Fitting a small binder to a DUF2247 protein

How does a binder cover exposed aromatic and aliphatic side chains without stranding the charged groups beside them? That is the problem posed by this largely helical site on a DUF2247 domain-containing protein from Bacillaceae.

The target sequence is: MNQGAVVWQFEKRKWRFGILAYLKMKHLDDFGELLNKVTEVYADFNYPEDMNSLINYLPPKDGYNPSQYSKDENLVRLINIFNDFLNKEQQNLQNDMTL

The starting minibinder, 93 residues long, is: LSEEVVVRILRSMSREQLAAVFKDNVKYIRGEPGVEDEEIDRLVDRLVDAVMYGSEDDEEEIERLLKELFRGKMSEEKIRFYVDLLVPVRLEQ

This is the structural model for those sequences.
């Protein structure tokens, strides 16, 4: 990976965070649409590995079996993962800003 | 999680950092990653200037630049979403 990609990698996460957080704010009542938009961001940012767990067409890595649960239960699970991802990303990005 | 937090994080980028992120992201979305393109780079620099140093009248300029940069790759709805996200980033003179 060239030096240019390394230098702005953290800033790319800031831009990605802005998009994802704003999507959550606009789609609070429509979890399905929100997750569709999150999948679009995943593609826009070249399929970053740290978003793999958010993507409904990728197999879960924690032994969770979607076929054992309702569509709504699977949706809520992904939204919880997404909320945790955003909280962690916000914390990481804000901590760097205070340095 | 609030709009103020989002804006603060986005404003933490310098002009140069924001421009670099957009130049790479635009080229990737257009299917041209890593390709040097002076026209795209110039349009991104104009976009970042309008976002960071523009007035309230520059919202239309931001929209025009986004439409040009992402022609054929981004819906009008997505363009408007980006405009709404970027306008509050502005540093008032």
């Amino acid at each position: 990976m060239n030096q240019g990609a390394v230098v702005w990698q953290f800033e790319k996460r800031k831009w990605r965070f802005g998009i994802l957080a704003y999507l959550k704010m606009k789609h609070l009542d429509d979890f399905g649409e929100l997750l569709n938009k999150v999948t679009e961001v995943y593609a826009d940012f070249n399929y970053p590995e740290d978003m793999n767990s958010l993507i409904n067409y990728l197999p879960p890595k924690d032994g969770y079996n979607p076929s054992q649960y309702s569509k709504d239960e699977n949706l809520v699970r992904l939204i919880n993962i997404f909320n945790d991802f955003l909280n962690k990303e916000q914390q990481n990005l804000q901590n760097d800003m205070t340095l | 999680l609030s709009e103020e937090v989002v804006v603060r994080i986005l404003r933490s980028m310098s002009r140069e950092q924001l421009a670099a992120v957009f130049k790479d992201n635009v080229k990737y979305i257009r299917g041209e990653p890593g390709v040097e393109d002076e026209e795209i780079d110039r349009l991104v620099d104009r976009l970042v200037d309008a976002v960071m140093y523009g007035s309230e009248d520059d919202e239309e300029e931001i929209e025009r630049l986004l439409k040009e940069l992402f022609r054929g790759k981004m819906s009008e709805e997505k363009i408007r979403f980006y405009v709404d996200l970027l306008v509050p980033v502005r540093l008032e003179q």

All structures and binding effects here are computed estimates, and none has been tested by experiment. Each round makes replacements in the baseline, the best binder so far.

1. Binder Leu10 rests against target Trp15, so what does Leu10→Tyr do? Computed binding stays about level, and the baseline stands. The tyrosine adds contact with target Lys14 and Gly18 and a hydrogen bond to the Trp15 backbone, but small losses elsewhere may offset these gains.

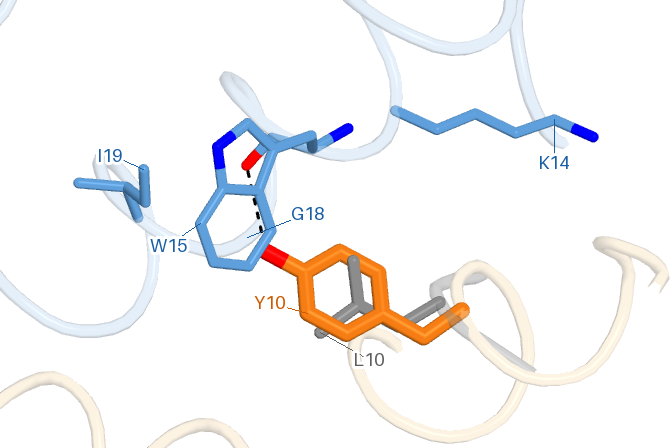
Leu10→Tyr beside target Lys14, Trp15 and Gly18, with the old side chain gray, the new one orange and target residues blue. The close-ups each come from a single predicted structure, whose polar contacts are dashed; the description keeps to bonds found in a majority of the models.

2. What follows from Leu1→Glu/Ile9→Thr/Phe81→Leu/Leu85→His? Binder Leu1 and Ile9 share target Phe17, while Phe81 and Leu85 share target Ile19 and Tyr22. Computed binding falls sharply, and the set is dropped. No reliable bound arrangement emerges. Shrinking or polarizing several hydrophobic contacts probably removes too much, though no single replacement can be blamed.

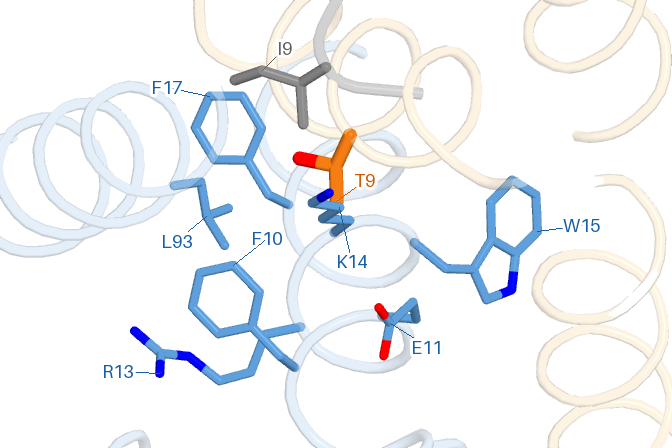
Ile9→Thr near target Lys14, Phe17 and Leu93, with the variant laid onto the baseline's pose.

3. Binder Ile9 lies against target Lys14, Phe17, Leu93 and Gln94. Does Ile9→Met alter the fit? Computed binding hardly moves, so isoleucine stays. Methionine keeps all but Gln94, suggesting that a flexible hydrophobic chain serves about as well as a branched one.

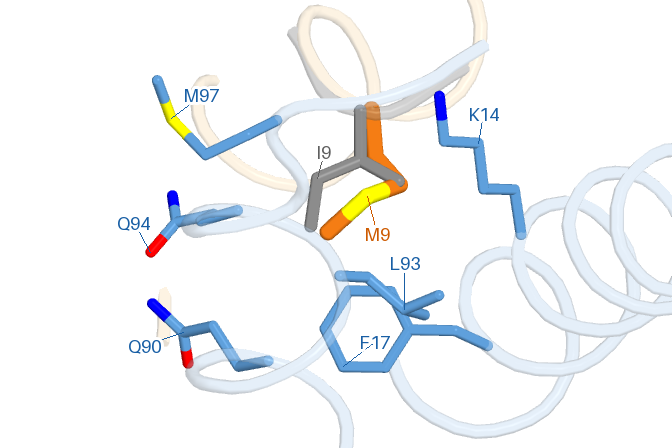
Ile9→Met among target Lys14, Phe17, Leu93 and Gln94.

4. Binder Asn25 hydrogen-bonds to the backbone of target Asp44, and binder Tyr28 touches Asp44 and hydrogen-bonds to target Asn46. How does Asn25→Phe/Tyr28→His fare? Computed binding goes up, and this becomes the baseline. Phe25 lies against target Trp15, Asp44 and Phe45, while His28 takes over the backbone hydrogen bond. The pair plausibly adds aromatic packing without leaving that backbone unpartnered, but their separate contributions are unknown.

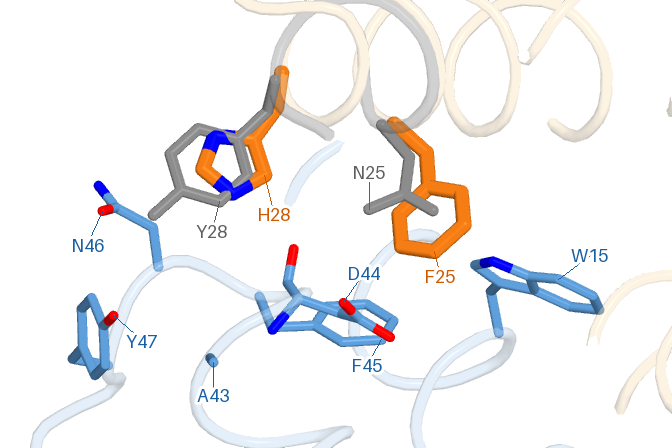
Asn25→Phe/Tyr28→His beside target Trp15, Asp44, Phe45 and Asn46.

5. What happens with Val5→Ala/Ile9→Gln, when binder Val5 touches target Gln90 and Ile9 covers the patch around target Phe17? Computed binding is essentially unchanged, and neither is kept. Ala5 only grazes Gln90, and Gln9 retains just Phe17. This edge of the interface appears forgiving.

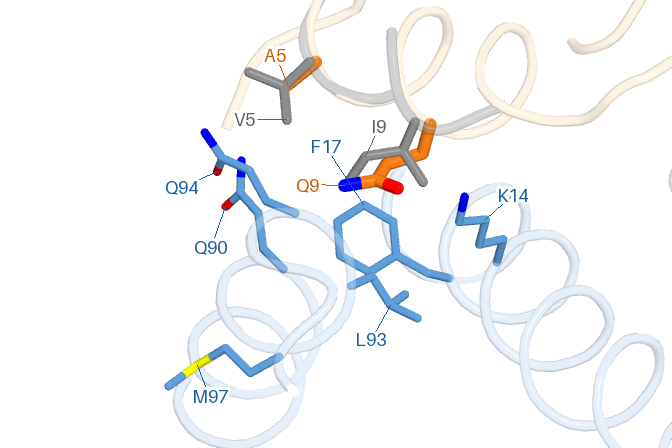
Val5→Ala/Ile9→Gln near target Phe17, Gln90 and Leu93.

6. Binder Val21 sits against target Glu11, Lys12 and Trp15, with Ile9 still on the Phe17 patch. What does Ile9→Met/Val21→Asp bring? Computed binding goes down, so the baseline holds. Met9 remains on its patch, while Asp21 hydrogen-bonds to the Lys12 backbone but leaves Glu11 and Trp15. Since Met9 alone made little difference earlier, aspartate is the likelier cause, perhaps because its charge suits neither an acidic neighbor nor an aromatic ring.

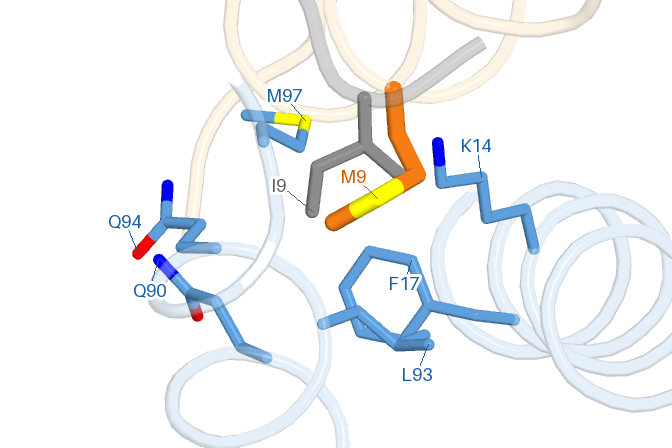
Ile9→Met beside target Lys14, Phe17, Leu93 and Met97.

7. How does the patch around target Phe17, Lys14 and Leu93 respond to a ring, with Ile9→Phe? There is no real change in computed binding, and Ile9 remains. Phenylalanine gives up Lys14 and reaches target Gln90 and Met97, while binder Val5 loses Gln90. The ring seems mainly to redistribute contact.

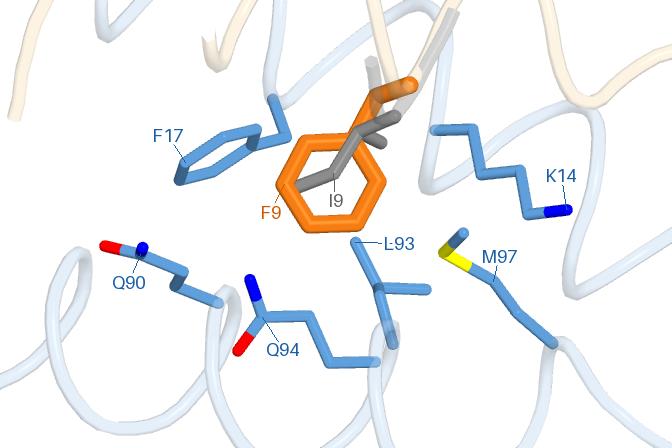
Ile9→Phe among target Phe17, Gln90, Leu93, Gln94 and Met97.

8. Binder Phe22 touches target Trp15, Asp24 touches target Trp8 and forms a salt bridge with target Lys12, and Glu68 and Phe70 make no lasting target contact. What comes of Phe22→Leu/Asp24→Glu/Glu68→Ala/Phe70→Tyr? Computed binding holds steady, and the set is left behind. Leu22 and Glu24 preserve their predecessors' contacts, as their similar chemistry would suggest, and the other two stay clear of the target.

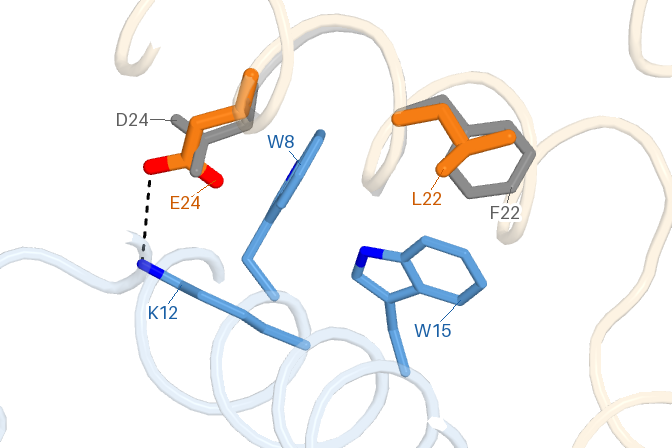
Phe22→Leu/Asp24→Glu beside target Trp8, Lys12 and Trp15.

9. Binder Val6 touches target Gly18 and Met25. Does one extra carbon, Val6→Ile, matter? It does: computed binding rises, giving a new baseline. Isoleucine keeps Gly18 and exchanges Met25 for target Ala21 and Tyr22. Glycine and alanine leave a shallow hollow on a helix, which the longer side chain probably fills better.

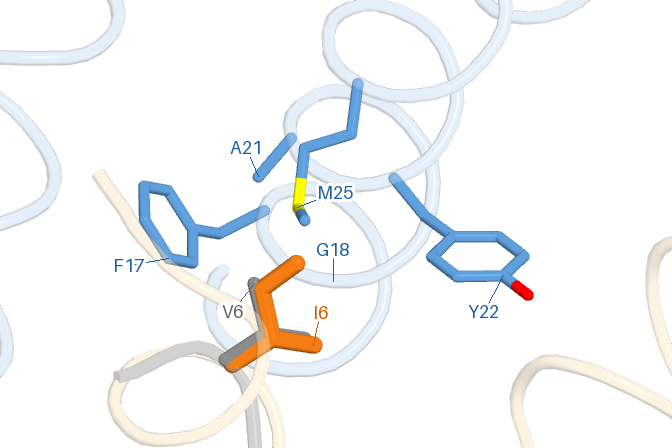
Val6→Ile against target Gly18, Ala21, Tyr22 and Met25.

10. What about Phe22→Leu/Lys78→Arg, where binder Phe22 meets target Trp15 and Lys78 forms salt bridges with target Glu40 and Asp44? Computed binding stays much the same, as does the baseline. Leu22 still meets Trp15 and Arg78 keeps the salt bridges, so either positive side chain seems to suit these acids.

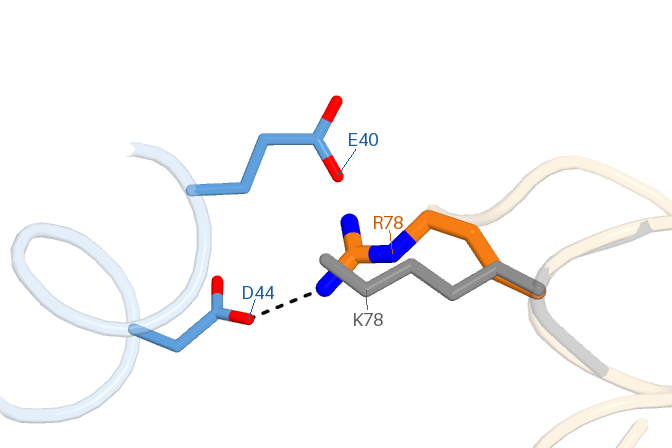
Lys78→Arg facing target Glu40 and Asp44.

11. Binder Glu3 touches target Met25, Ala20 touches target Trp8, and Ile6 and Leu85 both cover target Gly18 and Tyr22. What is the effect of Glu3→Ser/Ile6→Phe/Ala20→Leu/Leu85→Arg? Computed binding drops steeply, and the baseline is retained. The complex cannot be modeled with confidence. A bulky ring and a buried charge could both disrupt the close fit over Gly18, although neither is tested alone.

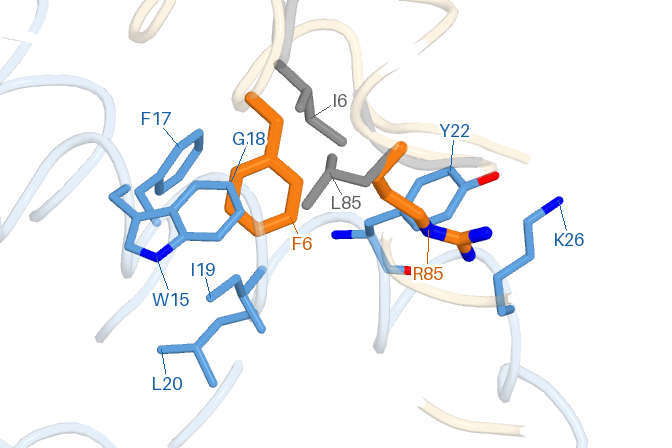
Ile6→Phe/Leu85→Arg near target Trp15, Gly18, Ile19 and Tyr22, with the variant laid onto the baseline's pose.

12. Where does Val5→Phe/Met13→Trp/Ala20→Tyr/Tyr82→Glu lead? Binder Val5 meets target Gln90, Met13 meets Glu11 and Lys14, Ala20 meets Trp8, and Tyr82 meets Trp15 and Ile19. Computed binding goes far down, and all four are discarded. With no dependable model of the complex, the cause is uncertain. The added rings may crowd the interface, or glutamate may fit poorly on the hydrophobic surface that Tyr82 covered.

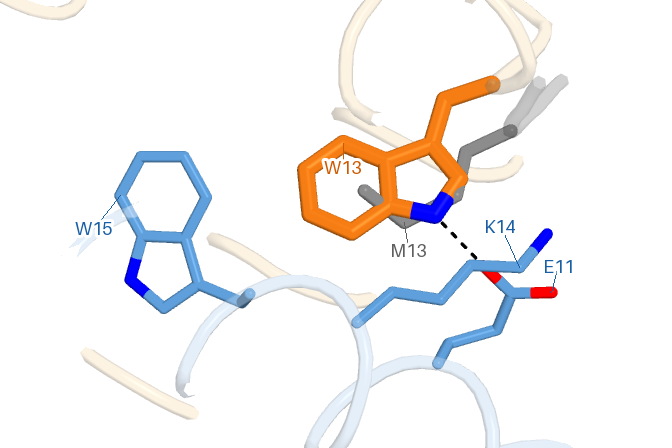
Met13→Trp near target Glu11, Lys14 and Trp15.

13. Binder Val5 touches target Gln90, Ile6 fills the hollow at target Gly18, and Val21 and Phe25 both touch target Trp15. How does Val5→Ile/Ile6→Val/Val21→Leu/Phe25→Tyr compare? Computed binding comes out about even, and nothing is carried forward. Val6 loses target Ala21 and Tyr22, while the other three keep their partners. Given round 9, something may compensate for the shorter Val6, but the contacts do not establish what.

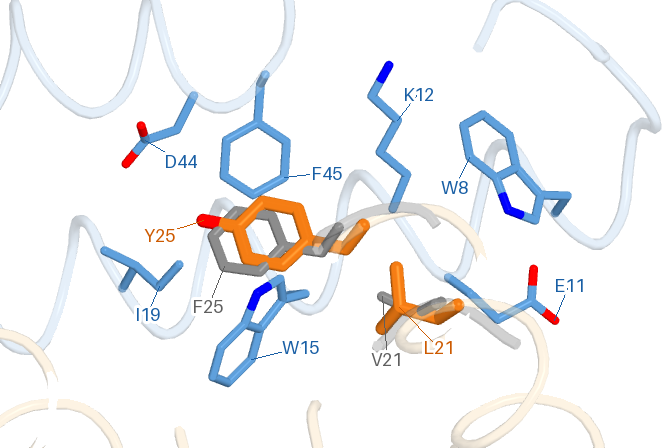
Val21→Leu/Phe25→Tyr around target Glu11, Lys12, Trp15, Asp44 and Phe45.

14. Binder Phe22 lies against target Trp15, so what does Phe22→Leu do by itself? Computed binding barely shifts, and the baseline keeps phenylalanine. Leucine also reaches Trp15, suggesting that this contact does not require a ring.

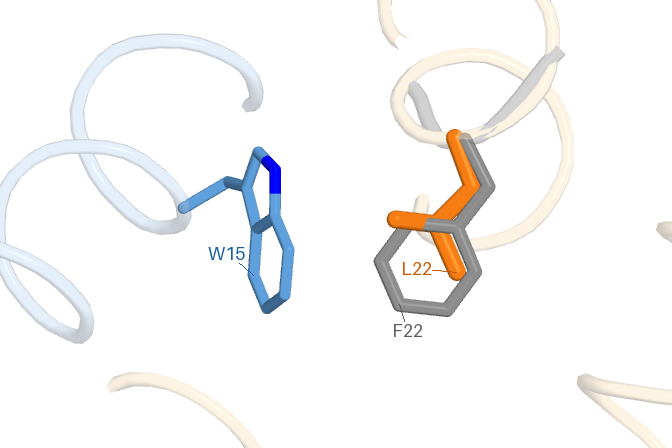
Phe22→Leu beside target Trp15.

15. Binder Leu18 and Met52 have no persistent target contact, Val21 touches target Glu11, Lys12 and Trp15, and Phe22 touches Trp15. What does Leu18→Phe/Val21→Ala/Phe22→Leu/Met52→Leu produce? Computed binding goes up, and all four enter the baseline. Phe18 now reaches Trp15, binder Ala21 keeps only Glu11, Leu22 stays on Trp15, and Leu52 remains off the interface. Binder Phe25 also gains target Ile19. Smaller neighbors may let the new ring settle against the tryptophan, though the gain belongs to the combination.

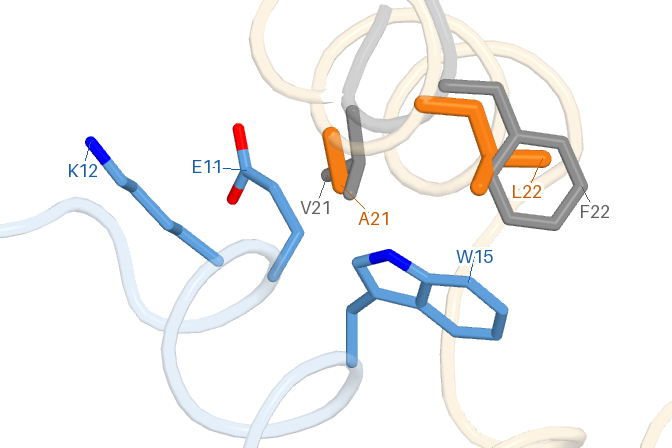
Val21→Ala/Phe22→Leu near target Glu11, Lys12 and Trp15.

16. Binder Phe18, Leu22 and Phe25 all touch target Trp15, and His28 hydrogen-bonds to the backbone of target Ala43. What if they revert through Phe18→Leu/Leu22→Phe/Phe25→Asn/His28→Tyr? Computed binding falls a long way, and the reversions are dropped. Leu18 scarcely reaches Trp15, Phe22 keeps it, and Tyr28 lacks the Ala43 hydrogen bond. Asn25 hydrogen-bonds to Trp15 and the target Asp44 backbone but loses target Ile19. These polar contacts apparently cannot make up for the lost packing.

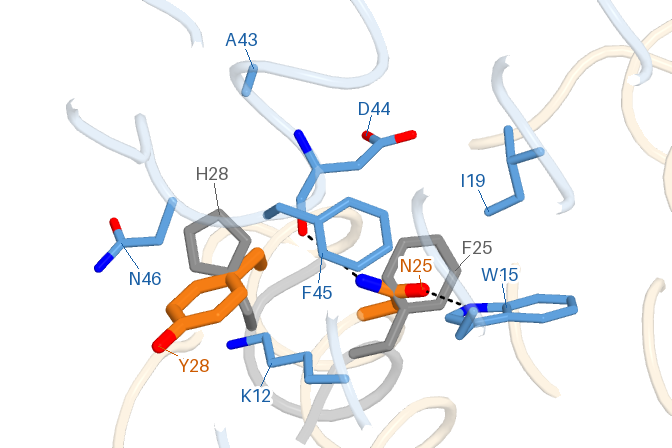
Phe25→Asn/His28→Tyr among target Trp15, Ile19, Ala43, Asp44 and Phe45.

17. How does Ile6→Met/Ile9→Val/His28→Ile/Leu86→Glu turn out? Binder Ile6 covers target Gly18, Ile9 covers target Phe17, His28 bonds to the target Ala43 backbone, and Leu86 touches target Trp15. The drop in computed binding is large, so the baseline stays. Met6 and Val9 still occupy their patches, but Ile28 retains only target Asn46 and Glu86 loses steady contact. The missing hydrogen bond and the charge replacing a Trp15 contact are plausible causes, though neither is isolated.

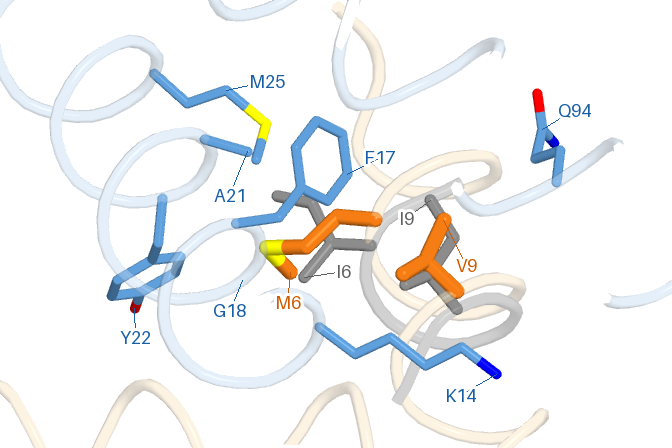
Ile6→Met/Ile9→Val near target Lys14, Phe17, Gly18 and Tyr22.

18. Binder Phe18 rests on target Trp15. What does adding a hydroxyl, Phe18→Tyr, do? Computed binding goes down, and phenylalanine stays. Tyrosine makes only marginal contact with Trp15, perhaps because accommodating the hydroxyl displaces the ring. Leucine also reached Trp15 poorly, which suggests that this position needs both length and a nonpolar tip.

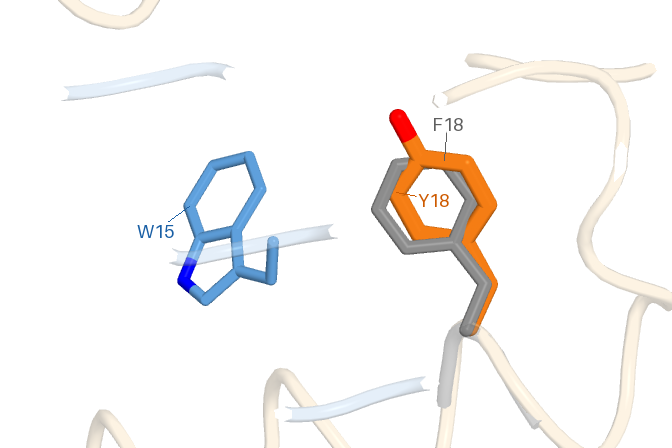
Phe18→Tyr beside target Trp15.

19. Binder Leu1 touches target Ala21, Leu10 and Leu86 touch target Trp15, and Lys78 pairs with target Glu40 and Asp44. What results from Leu1→Ala/Leu10→Ile/Lys78→Leu/Leu86→Ala? Computed binding plunges, leaving the baseline in place. No trustworthy bound structure is found. Removing the positive charge while thinning the cover on Trp15 could explain this, but the effects cannot be separated.

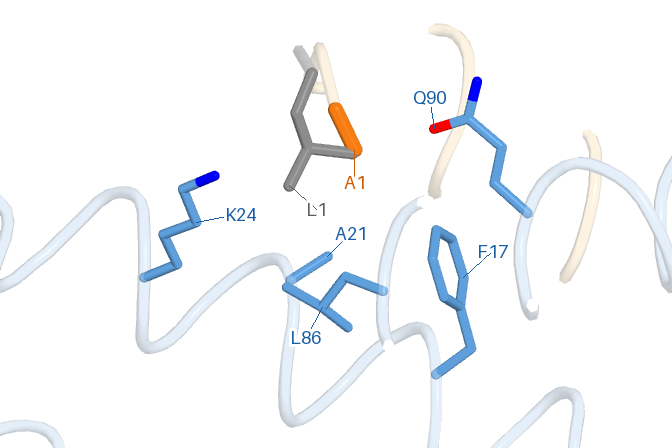
Leu1→Ala near target Phe17, Ala21 and Lys24.

The best design comes from round 15, and its computed binding is far above that of the start, with a confidently predicted interface. It carries Val6→Ile/Leu18→Phe/Val21→Ala/Phe22→Leu/Asn25→Phe/Tyr28→His/Met52→Leu.

Its sequence is: LSEEVIVRILRSMSREQFAAALKDFVKHIRGEPGVEDEEIDRLVDRLVDAVLYGSEDDEEEIERLLKELFRGKMSEEKIRFYVDLLVPVRLEQ

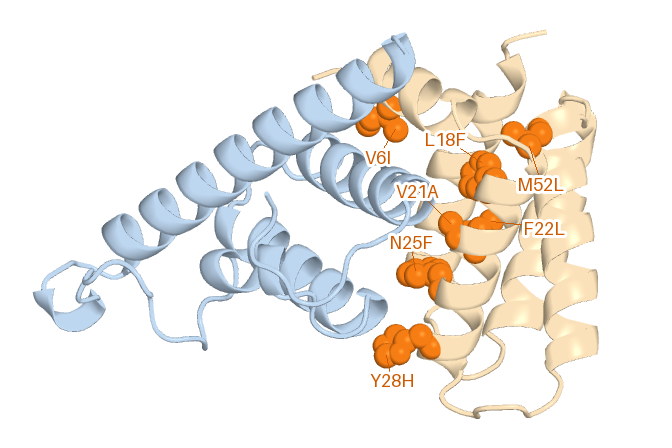
The whole final complex, with the target pale blue, the binder pale orange and side chains that differ from the start as orange spheres.

The predictions favor, above all, a hydrophobic enclosure around target Trp15, formed by binder Leu10, Phe18, Leu22, Phe25, Tyr82, Leu85 and Leu86. Position 18 prefers phenylalanine to tyrosine, position 22 accepts leucine or phenylalanine, and position 25 suits an aromatic ring that also reaches target Phe45. Along the same target helix, binder Ile6 fills the hollow by target Gly18, while binder Phe81 and Leu85 cover target Ile19 and Tyr22. Binder position 9 is permissive.

At the polar rim, the models favor a backbone hydrogen bond from binder His28 and lysine or arginine at binder position 78, facing target Glu40 and Asp44. They disfavor aspartate at binder position 21, charged residues at 82, 85 or 86, and shrinking several hydrophobic contacts at once, although those warnings all rest on combined replacements.